Reading the interface of a minibinder against an HPt domain

The target is an HPt domain-containing protein from Oceanospirillaceae, and the sequence used here may be just one domain of it. HPt domains relay phosphoryl groups in bacterial signaling.

Target sequence: MSGFSDIPVWNKADALTRLMNNQNLLDRVTDLYLSSTPCLLDKLKQSVTQNDLSAAQSEAHTLKGASGNIGAEQMMALFAAIEAAAKEQHEDEIQSLVEQLDSMYQTLEHELRQ

The binder is a helical miniprotein of 93 residues.

Starting design: SDLKEVLKFLEEAAENEKDPEKMEEALEKAYDEIQELLRRIDEEGEASEEEERMYEIIEAFIVLALADLKNGDFYALREDLKEAIKIIEERLQ

Modelled complex:
């Protein structure tokens, strides 16, 4: 949270602009994000717990892309950091970042469901 | 990587309505192609804002089509494919 606090949790206006103001399309990809992300977060946590950094890198990459599609900039930045740390095999950094996942996701989920 | 390749894979997916595995493979290839186009824009800055937004909309419909296929929602899948193909065909005229 502290390392990402100056990044927007959700930049809805930018996401909508990128989709040429198609609100229905944004709603559909946001619904998909909400339905699919909890499972992907669990997989990422499991990969880190098992020290499977290749899987963690791949899973973080997927979550980064999904977060970007809906304008979830804070989560996108977190996943980008996890992806980079996994690629570099910085195990202590990965653990620190992964510990922030639940609280940051809950904040985003609250904003997306409003 | 270009829009003609994305179109080719989307049409391949549409032609394989009775083979979900082939549809999924084709849709994943379409996704890879549109992602490469978006990556080049980010790295090279070649496309206009309008062109970048068009690629992002095409990407969104591909992602939804993959989800529709996974959920067995073939009506929504067909509509998502139609939307992506329509956008590309209008651009390539």
């Amino acid at each position: 949270m502290s390392g990402f606090s100056d990044i927007p949790v959700w930049n809805k206006a930018d996401a909508l602009t990128r989709l040429m103001n198609n609100q229905n399309l944004l709603d559909r990809v946001t619904d998909l994000y909400l339905s699919s992300t909890p499972c992907l977060l669990d997989k990422l946590k499991q990969s880190v717990t098992q020290n499977d950094l290749s899987a963690a890198q791949s899973e973080a990459h997927t979550l980064k892309g999904a977060s970007g599609n809906i304008g979830a900039e804070q989560m996108m930045a977190l996943f980008a950091a996890i992806e980079a740390a996994a690629k570099e095999q910085h195990e202590d950094e990965i653990q620190s970042l992964v510990e922030q996942l639940d609280s940051m996701y809950q904040t985003l989920e609250h904003e997306l469901r409003q | 990587s270009d829009l003609k390749e994305v179109l080719k894979f989307l049409e391949e997916a549409a032609e394989n309505e009775k083979d979900p595995e082939k549809m999924e493979e084709a849709l994943e290839k379409a996704y890879d192609e549109i992602q490469e186009l978006l990556r080049r824009i980010d790295e090279e800055g070649e496309a206009s804002e309008e062109e970048e937004r068009m690629y992002e909309i095409i990407e969104a419909f591909i992602v939804l089509a993959l989800a529709d296929l996974k959920n067995g929602d073939f009506y929504a899948l067909r509509e998502d494919l139609k939307e992506a193909i329509k956008i590309i065909e209008e651009r390539l005229q």

The target's site is mostly helical, with M20 and N22 in a loop. It offers the hydrophobic side chains of L19, M20, L25, V29 and L32, the positive charges of R18 and R28, and polar residues such as T17, H61 and N69. The starting design meets it mainly with helix 3.

Every structure and outcome here is a computer prediction, not a laboratory measurement. Each design is made from, and compared with, the best one so far, called the parent. Mutations are always in the binder.

1. What happens with I57K, when I57 in helix 3 packs against the target's L19, M20 and L25? The mutation is predicted to be strongly deleterious, and the starting design remains the parent. No reliable binding arrangement emerges, so there are no new contacts to read. The likely problem is that lysine brings a charge among three hydrophobic side chains, where nothing compensates it for leaving water.

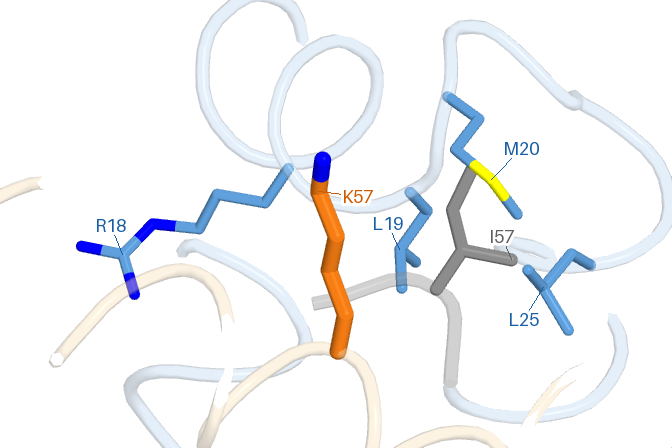
I57K beside the target's R18, L19, M20 and L25, with the old side chain in gray, the new one in orange and target residues in blue. The close-ups each come from a single predicted structure, whose polar contacts are dashed; the discussion ignores those that don't recur across predictions.

2. How does the pair R53N and A67D fare, given that R53 rests on the target's R18 and A67 on its L32, at opposite ends of the contact along helix 3? This design scores above the parent and replaces it. N53 still lies against R18, and D67 against L32. Removing a positive charge and adding a negative one plausibly suits a site with two arginines, but the mutations arrive together, so neither can take the credit alone.

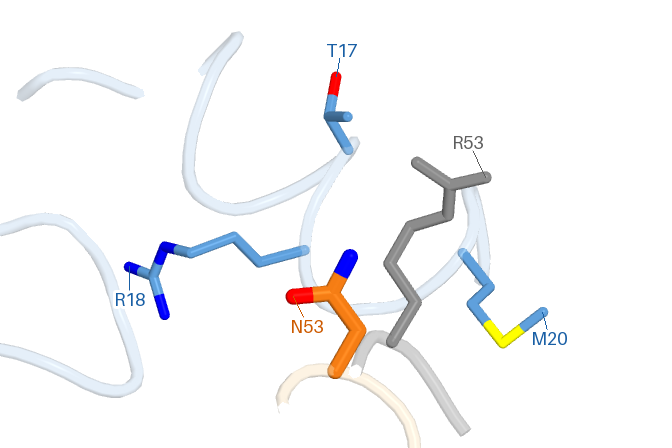
R53N near the target's T17, R18 and M20.

3. What follows from L64G with D68L in helix 3, where L64 packs on the target's R28 and V29 and D68 forms a salt bridge with R28? The pair is computed to be highly unfavorable and is dropped. The binder can no longer be placed on the target with confidence. Glycine removes a hydrophobic side chain and tends to loosen a helix, while leucine cannot pair with arginine's charge. Either change, or both, could be responsible.

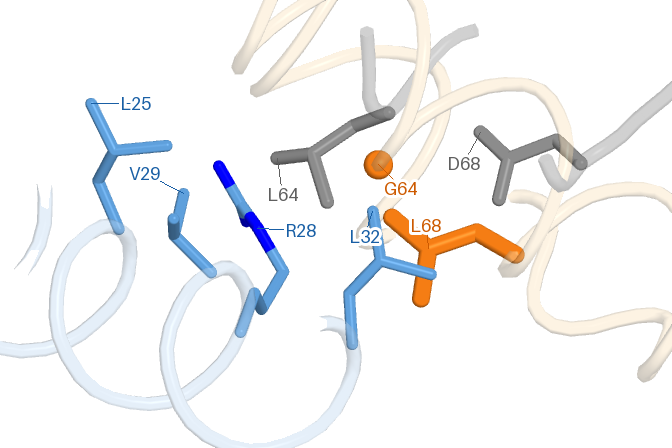
L64G and D68L with the target's L25, R28, V29 and L32.

4. The binder's D67 lies against the target's L32, so what does D67V do? It scores far below the parent, which keeps its aspartate. The prediction settles on no dependable complex, even though valine looks like a natural partner for leucine. Both alanine and aspartate have been accommodated here, so loss of charge seems an incomplete explanation. Valine branches right beside the backbone, and that shape may fit this spot on the helix poorly.

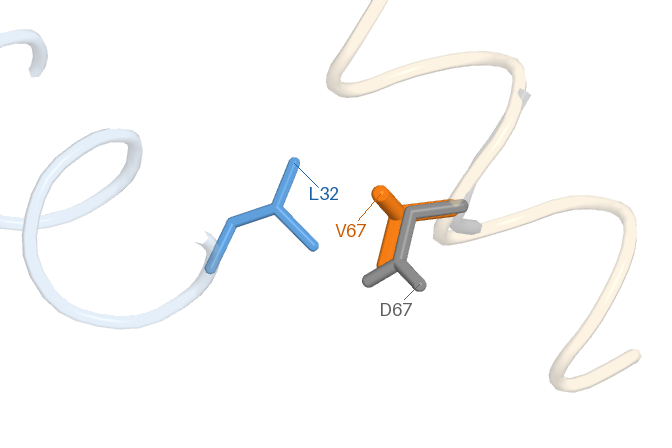
D67V, laid onto the earlier design's pose, beside the target's L32.

5. What about A60E, at a helix 3 position where alanine sits against the target's L25? The mutation is predicted to be severely deleterious and is not kept. E60 now touches the target's V29 and N69 and makes a hydrogen bond to N69, but the contact with L25 is gone. Alanine probably lets the helix lie close to the hydrophobic surface, and a longer, charged side chain disturbs that fit by more than one hydrogen bond can repay.

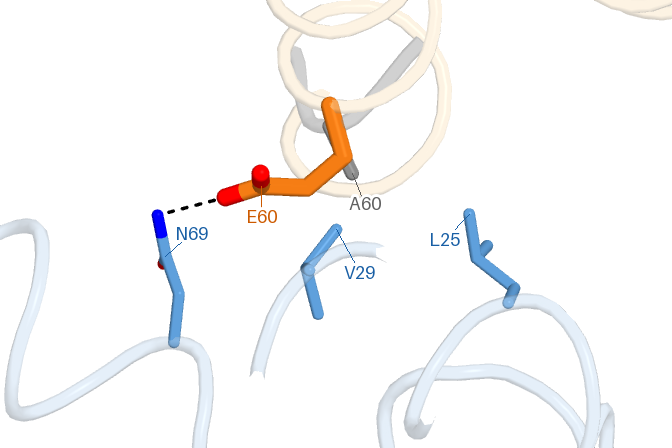
A60E among the target's L25, V29 and N69.

6. From helix 4, the binder's D80 forms a salt bridge with the target's R28; how does D80T compare? It is computed to be very unfavorable, so D80 stays. Threonine still makes a hydrogen bond to R28, but it carries no charge. This suggests that the negative charge itself matters, even with the binder's D68 available to the same arginine.

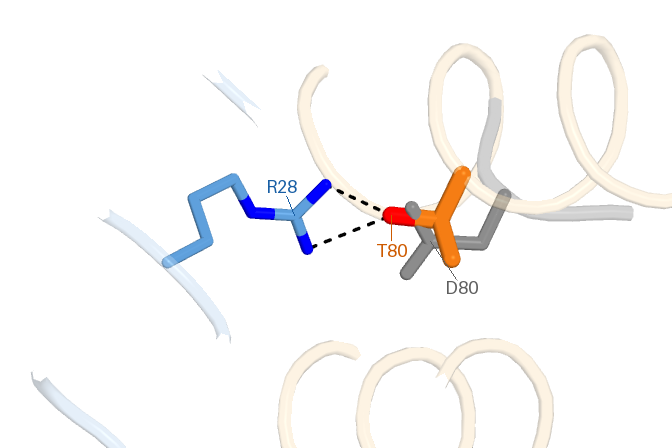
D80T and the target's R28.

7. In the current parent, I57 packs on the target's L19 and M20, so what is the effect of I57V? The mutation is predicted to be beneficial, and this design becomes the parent. V57 keeps both contacts and also touches the target's L25. Valine is as firmly nonpolar as isoleucine but one carbon smaller, which may let helix 3 settle more snugly against all three residues.

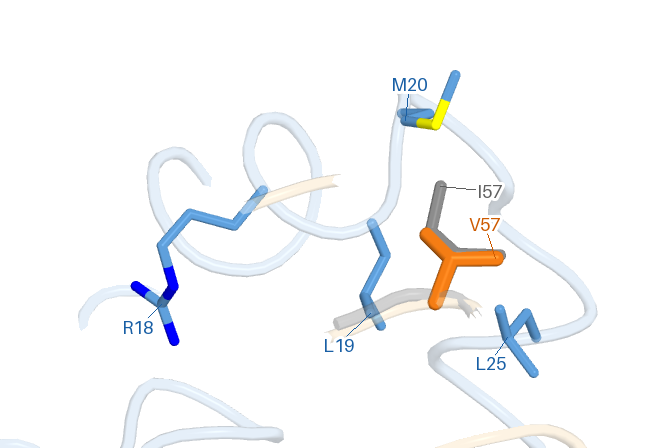
I57V with the target's R18, L19, M20 and L25.

8. What comes of M54I with E56S in helix 3, where M54 only grazes the target's M20 and E56 both packs on R18 and forms a salt bridge with it? The pair is predicted to be neutral, and the parent is unchanged. I54 packs on M20, while S56 merely brushes the target's R18 and L19. Added packing might offset the lost salt bridge, or neither might matter much; this design cannot tell those readings apart.

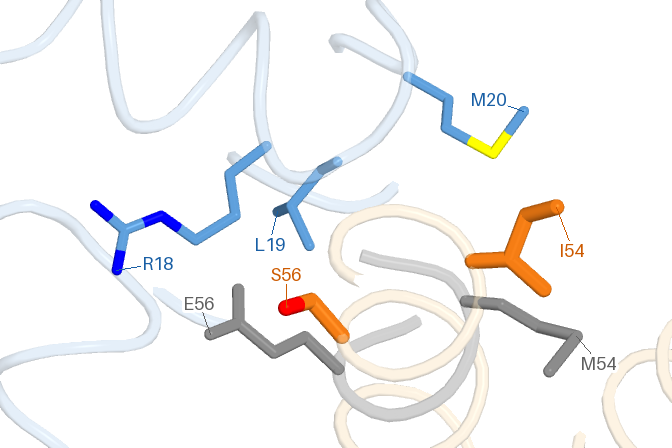
E56S and M54I near the target's R18, L19 and M20.

9. How do F9Y and E59R fare, when F9 in helix 1 has no lasting target contact and E59 in helix 3 just reaches the target's N69? The design scores about level with the parent and is not carried forward. Y9 stays out of the interface, and R59 makes a hydrogen bond to N69. A bond at the rim has to compete with water and restrains a flexible side chain, which may be why no gain shows.

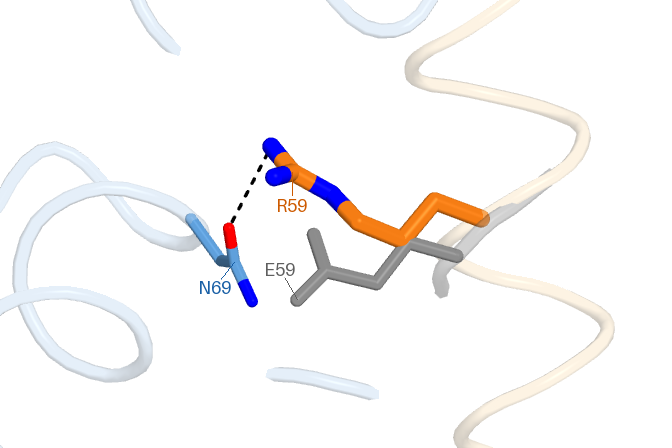
E59R beside the target's N69.

10. V57 lies against the target's L19, M20 and L25; what does V57Y do there? It is computed to be unfavorable, and valine is retained. Y57 touches all three residues, and also packs on the target's N22 and makes a hydrogen bond to it, while the binder's M54 gains packing on M20. The extra contacts do not help, probably because the large ring keeps the helix from seating as well. Taken with lysine, isoleucine and valine, this points to a space suited to a compact nonpolar side chain.

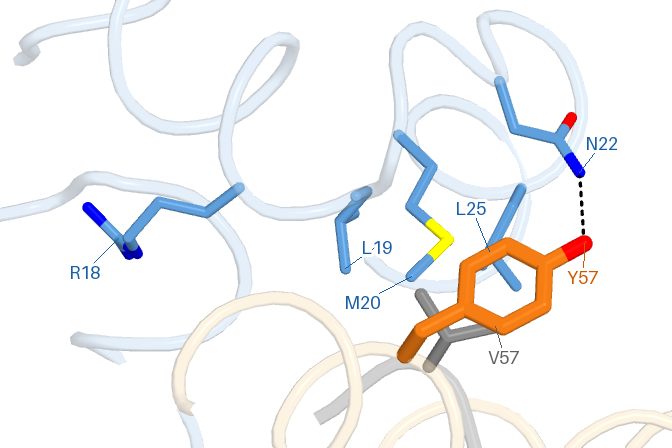
V57Y with the target's R18, L19, M20, N22 and L25.

11. What should we expect of Q35D, in helix 2, where the glutamine makes no consistent contact with the target? This design scores above the parent and takes its place. D35 packs against the target's H61 and makes a hydrogen bond to it. Elsewhere, the binder's E56 stops packing on R18 but keeps its salt bridge. A short carboxylate is a good partner for a histidine ring, and the gain likely comes from giving helix 2 a foothold of its own.

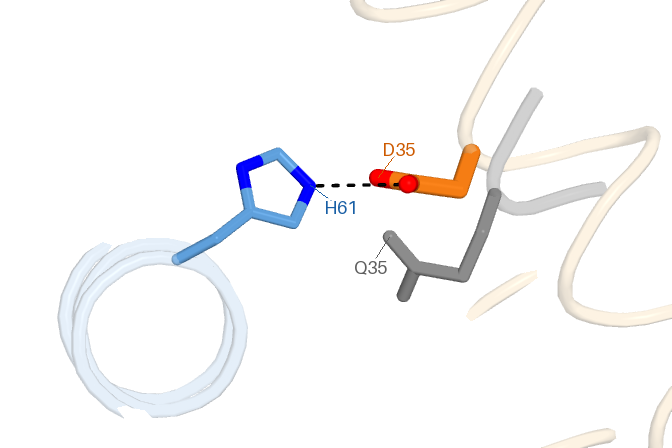
Q35D and the target's H61.

12. The binder's E59 has only a glancing contact with the target's N69, so how does E59I turn out? It is predicted to be deleterious and is set aside. I59 hardly reaches N69 either, and the binder's D35 loses its packing on the target's H61. These small shifts do not clearly explain the result. Since a design with arginine here held level, this rim position may simply prefer a polar side chain.

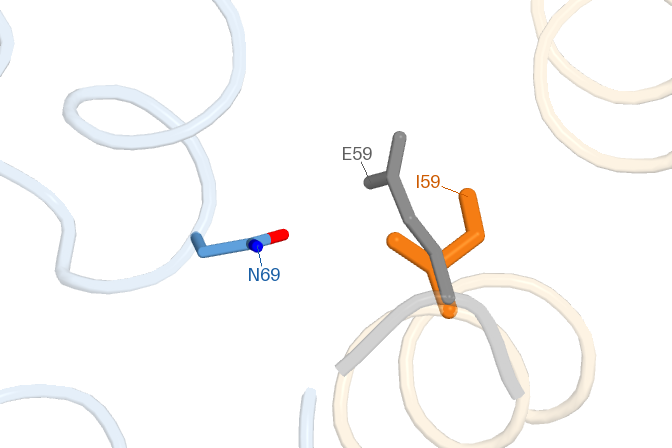
E59I beside the target's N69.

13. What if E59R, at that same light contact with the target's N69, is joined by Q93S, at the binder's terminal residue, which has no regular target contact? The result is computed to be neutral, and the parent stands. S93 remains uninvolved, and R59 only skims the target's G65 and N69. The hydrogen bond seen in design 9 is absent, which suggests it is not a dependable one.

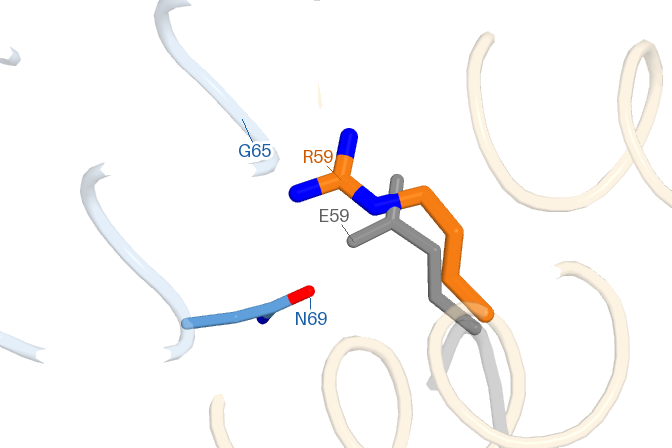
E59R near the target's G65 and N69.

14. E83 is in helix 4 and has no persistent contact with the target; what does E83Q change? The mutation is predicted to be neutral and is not adopted. Q83 makes no stable contact either. Set beside D80T on the same helix, this suggests that a negative charge counts when it has a direct partner on the target, more than as part of the binder's overall charge.

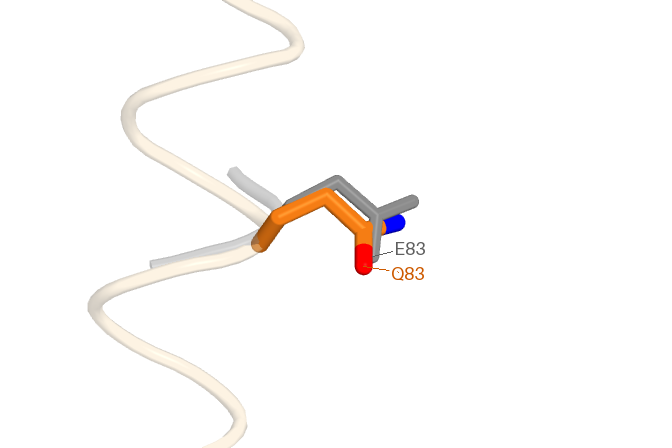
E83Q, with no target residue near enough to be drawn.

15. What happens when E56S and E59R are combined, with E56 in a salt bridge to the target's R18 and E59 at the fringe of N69? The design scores below the parent and is discarded. S56 makes only faint contact with the target's R18, L19 and N69, R59 makes a hydrogen bond to N69, and the binder's E52 takes up a salt bridge with R18. Each mutation has appeared in a neutral design, so the combination may be the trouble. Removing two negative charges and adding a positive one could suit the neighborhood of R18 poorly.

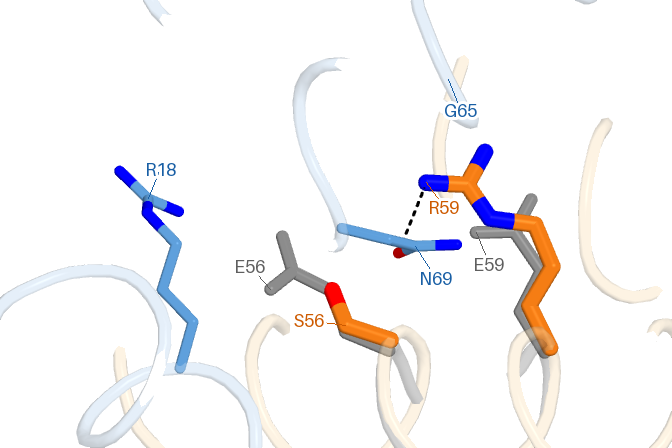
E56S and E59R with the target's R18, G65 and N69.

16. In helix 2, R39 lightly touches the target's H61; how does R39D compare? It scores about the same as the parent, so R39 remains. D39 makes a hydrogen bond to H61. The binder's D35 already engages that histidine in the parent, and a second carboxylate perhaps has little to add.

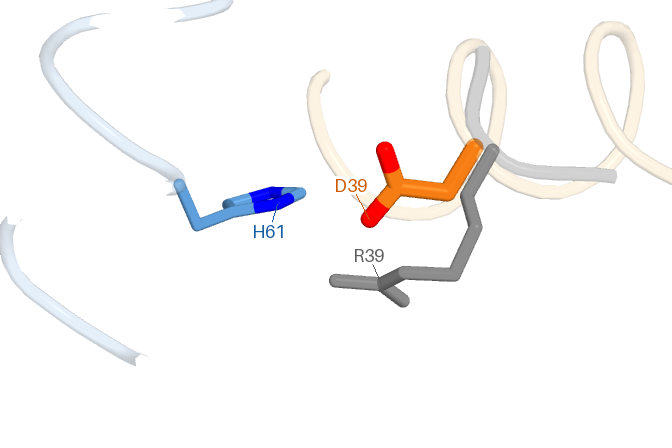
R39D and the target's H61.

17. What does E56S do by itself, given the salt bridge between E56 and the target's R18? The mutation is computed to be neutral, and the parent keeps E56. S56 scarcely contacts the target's R18 and L19, and the binder's D35 loses its packing on H61. The salt bridge therefore seems dispensable on its own, perhaps because it is exposed to water. The decline in design 15 evidently involves E59R as well, and the lost H61 packing is unlikely to account for design 12 by itself.

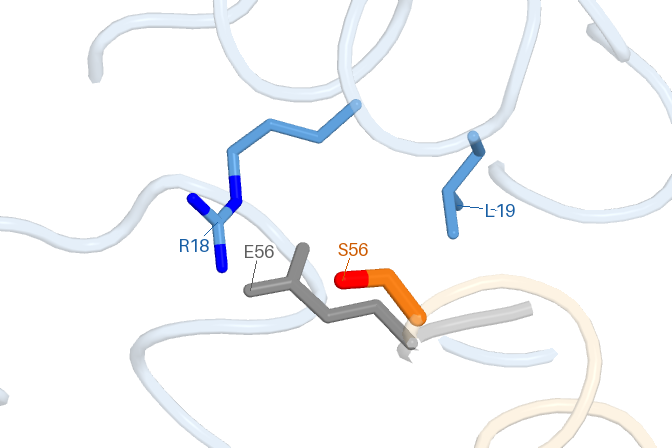
E56S near the target's R18 and L19.

The best design overall is design 11, which carries Q35D, R53N, I57V and A67D. It scores far above the starting design, and its interface is predicted with confidence.

Final design: SDLKEVLKFLEEAAENEKDPEKMEEALEKAYDEIDELLRRIDEEGEASEEEENMYEVIEAFIVLALDDLKNGDFYALREDLKEAIKIIEERLQ

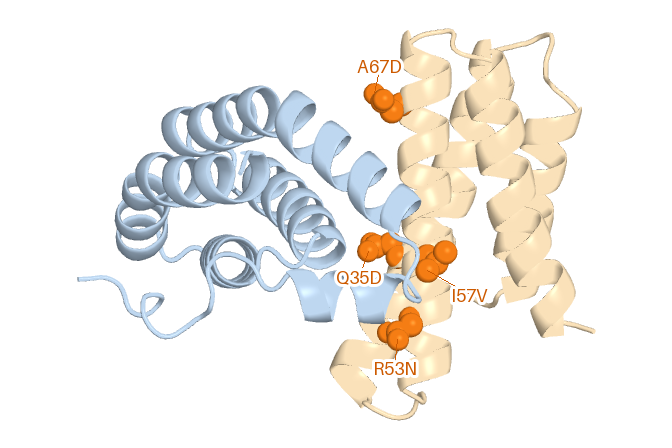
The whole final complex, with the target in pale blue, the binder in pale orange and the side chains that differ from the start as orange spheres.

So what does this target want from a binder? The predictions favor a close hydrophobic fit along helix 3. The binder's V57 sits on the target's L19, M20 and L25, its A60 and F61 on L25, and its L64 on R28 and V29. Position 57 does best with a compact nonpolar side chain, and alanine does far better than glutamate at 60. F61 is never varied, so its importance is untested.

Around that core, the predictions favor well-placed aspartates. The binder's D68 and D80 both pair with the target's R28, with direct evidence for D80, while D68 is changed only together with L64. D35 adds a hydrogen bond to the target's H61. N53 and D67 are favored as a pair: in the final model, N53 packs on the target's R18 and makes a hydrogen bond to the backbone of T17, and D67 lies on L32. Position 56 can give up its salt bridge, and position 59 appears to prefer a polar residue.

The predictions argue against charge or bulk at 57, glutamate at 60, valine at 67, isoleucine at 59 and loss of the charge at 80, as well as the pairs L64G with D68L and E56S with E59R. They give little reason to chase a new hydrogen bond for its own sake, least of all at the expense of the hydrophobic fit.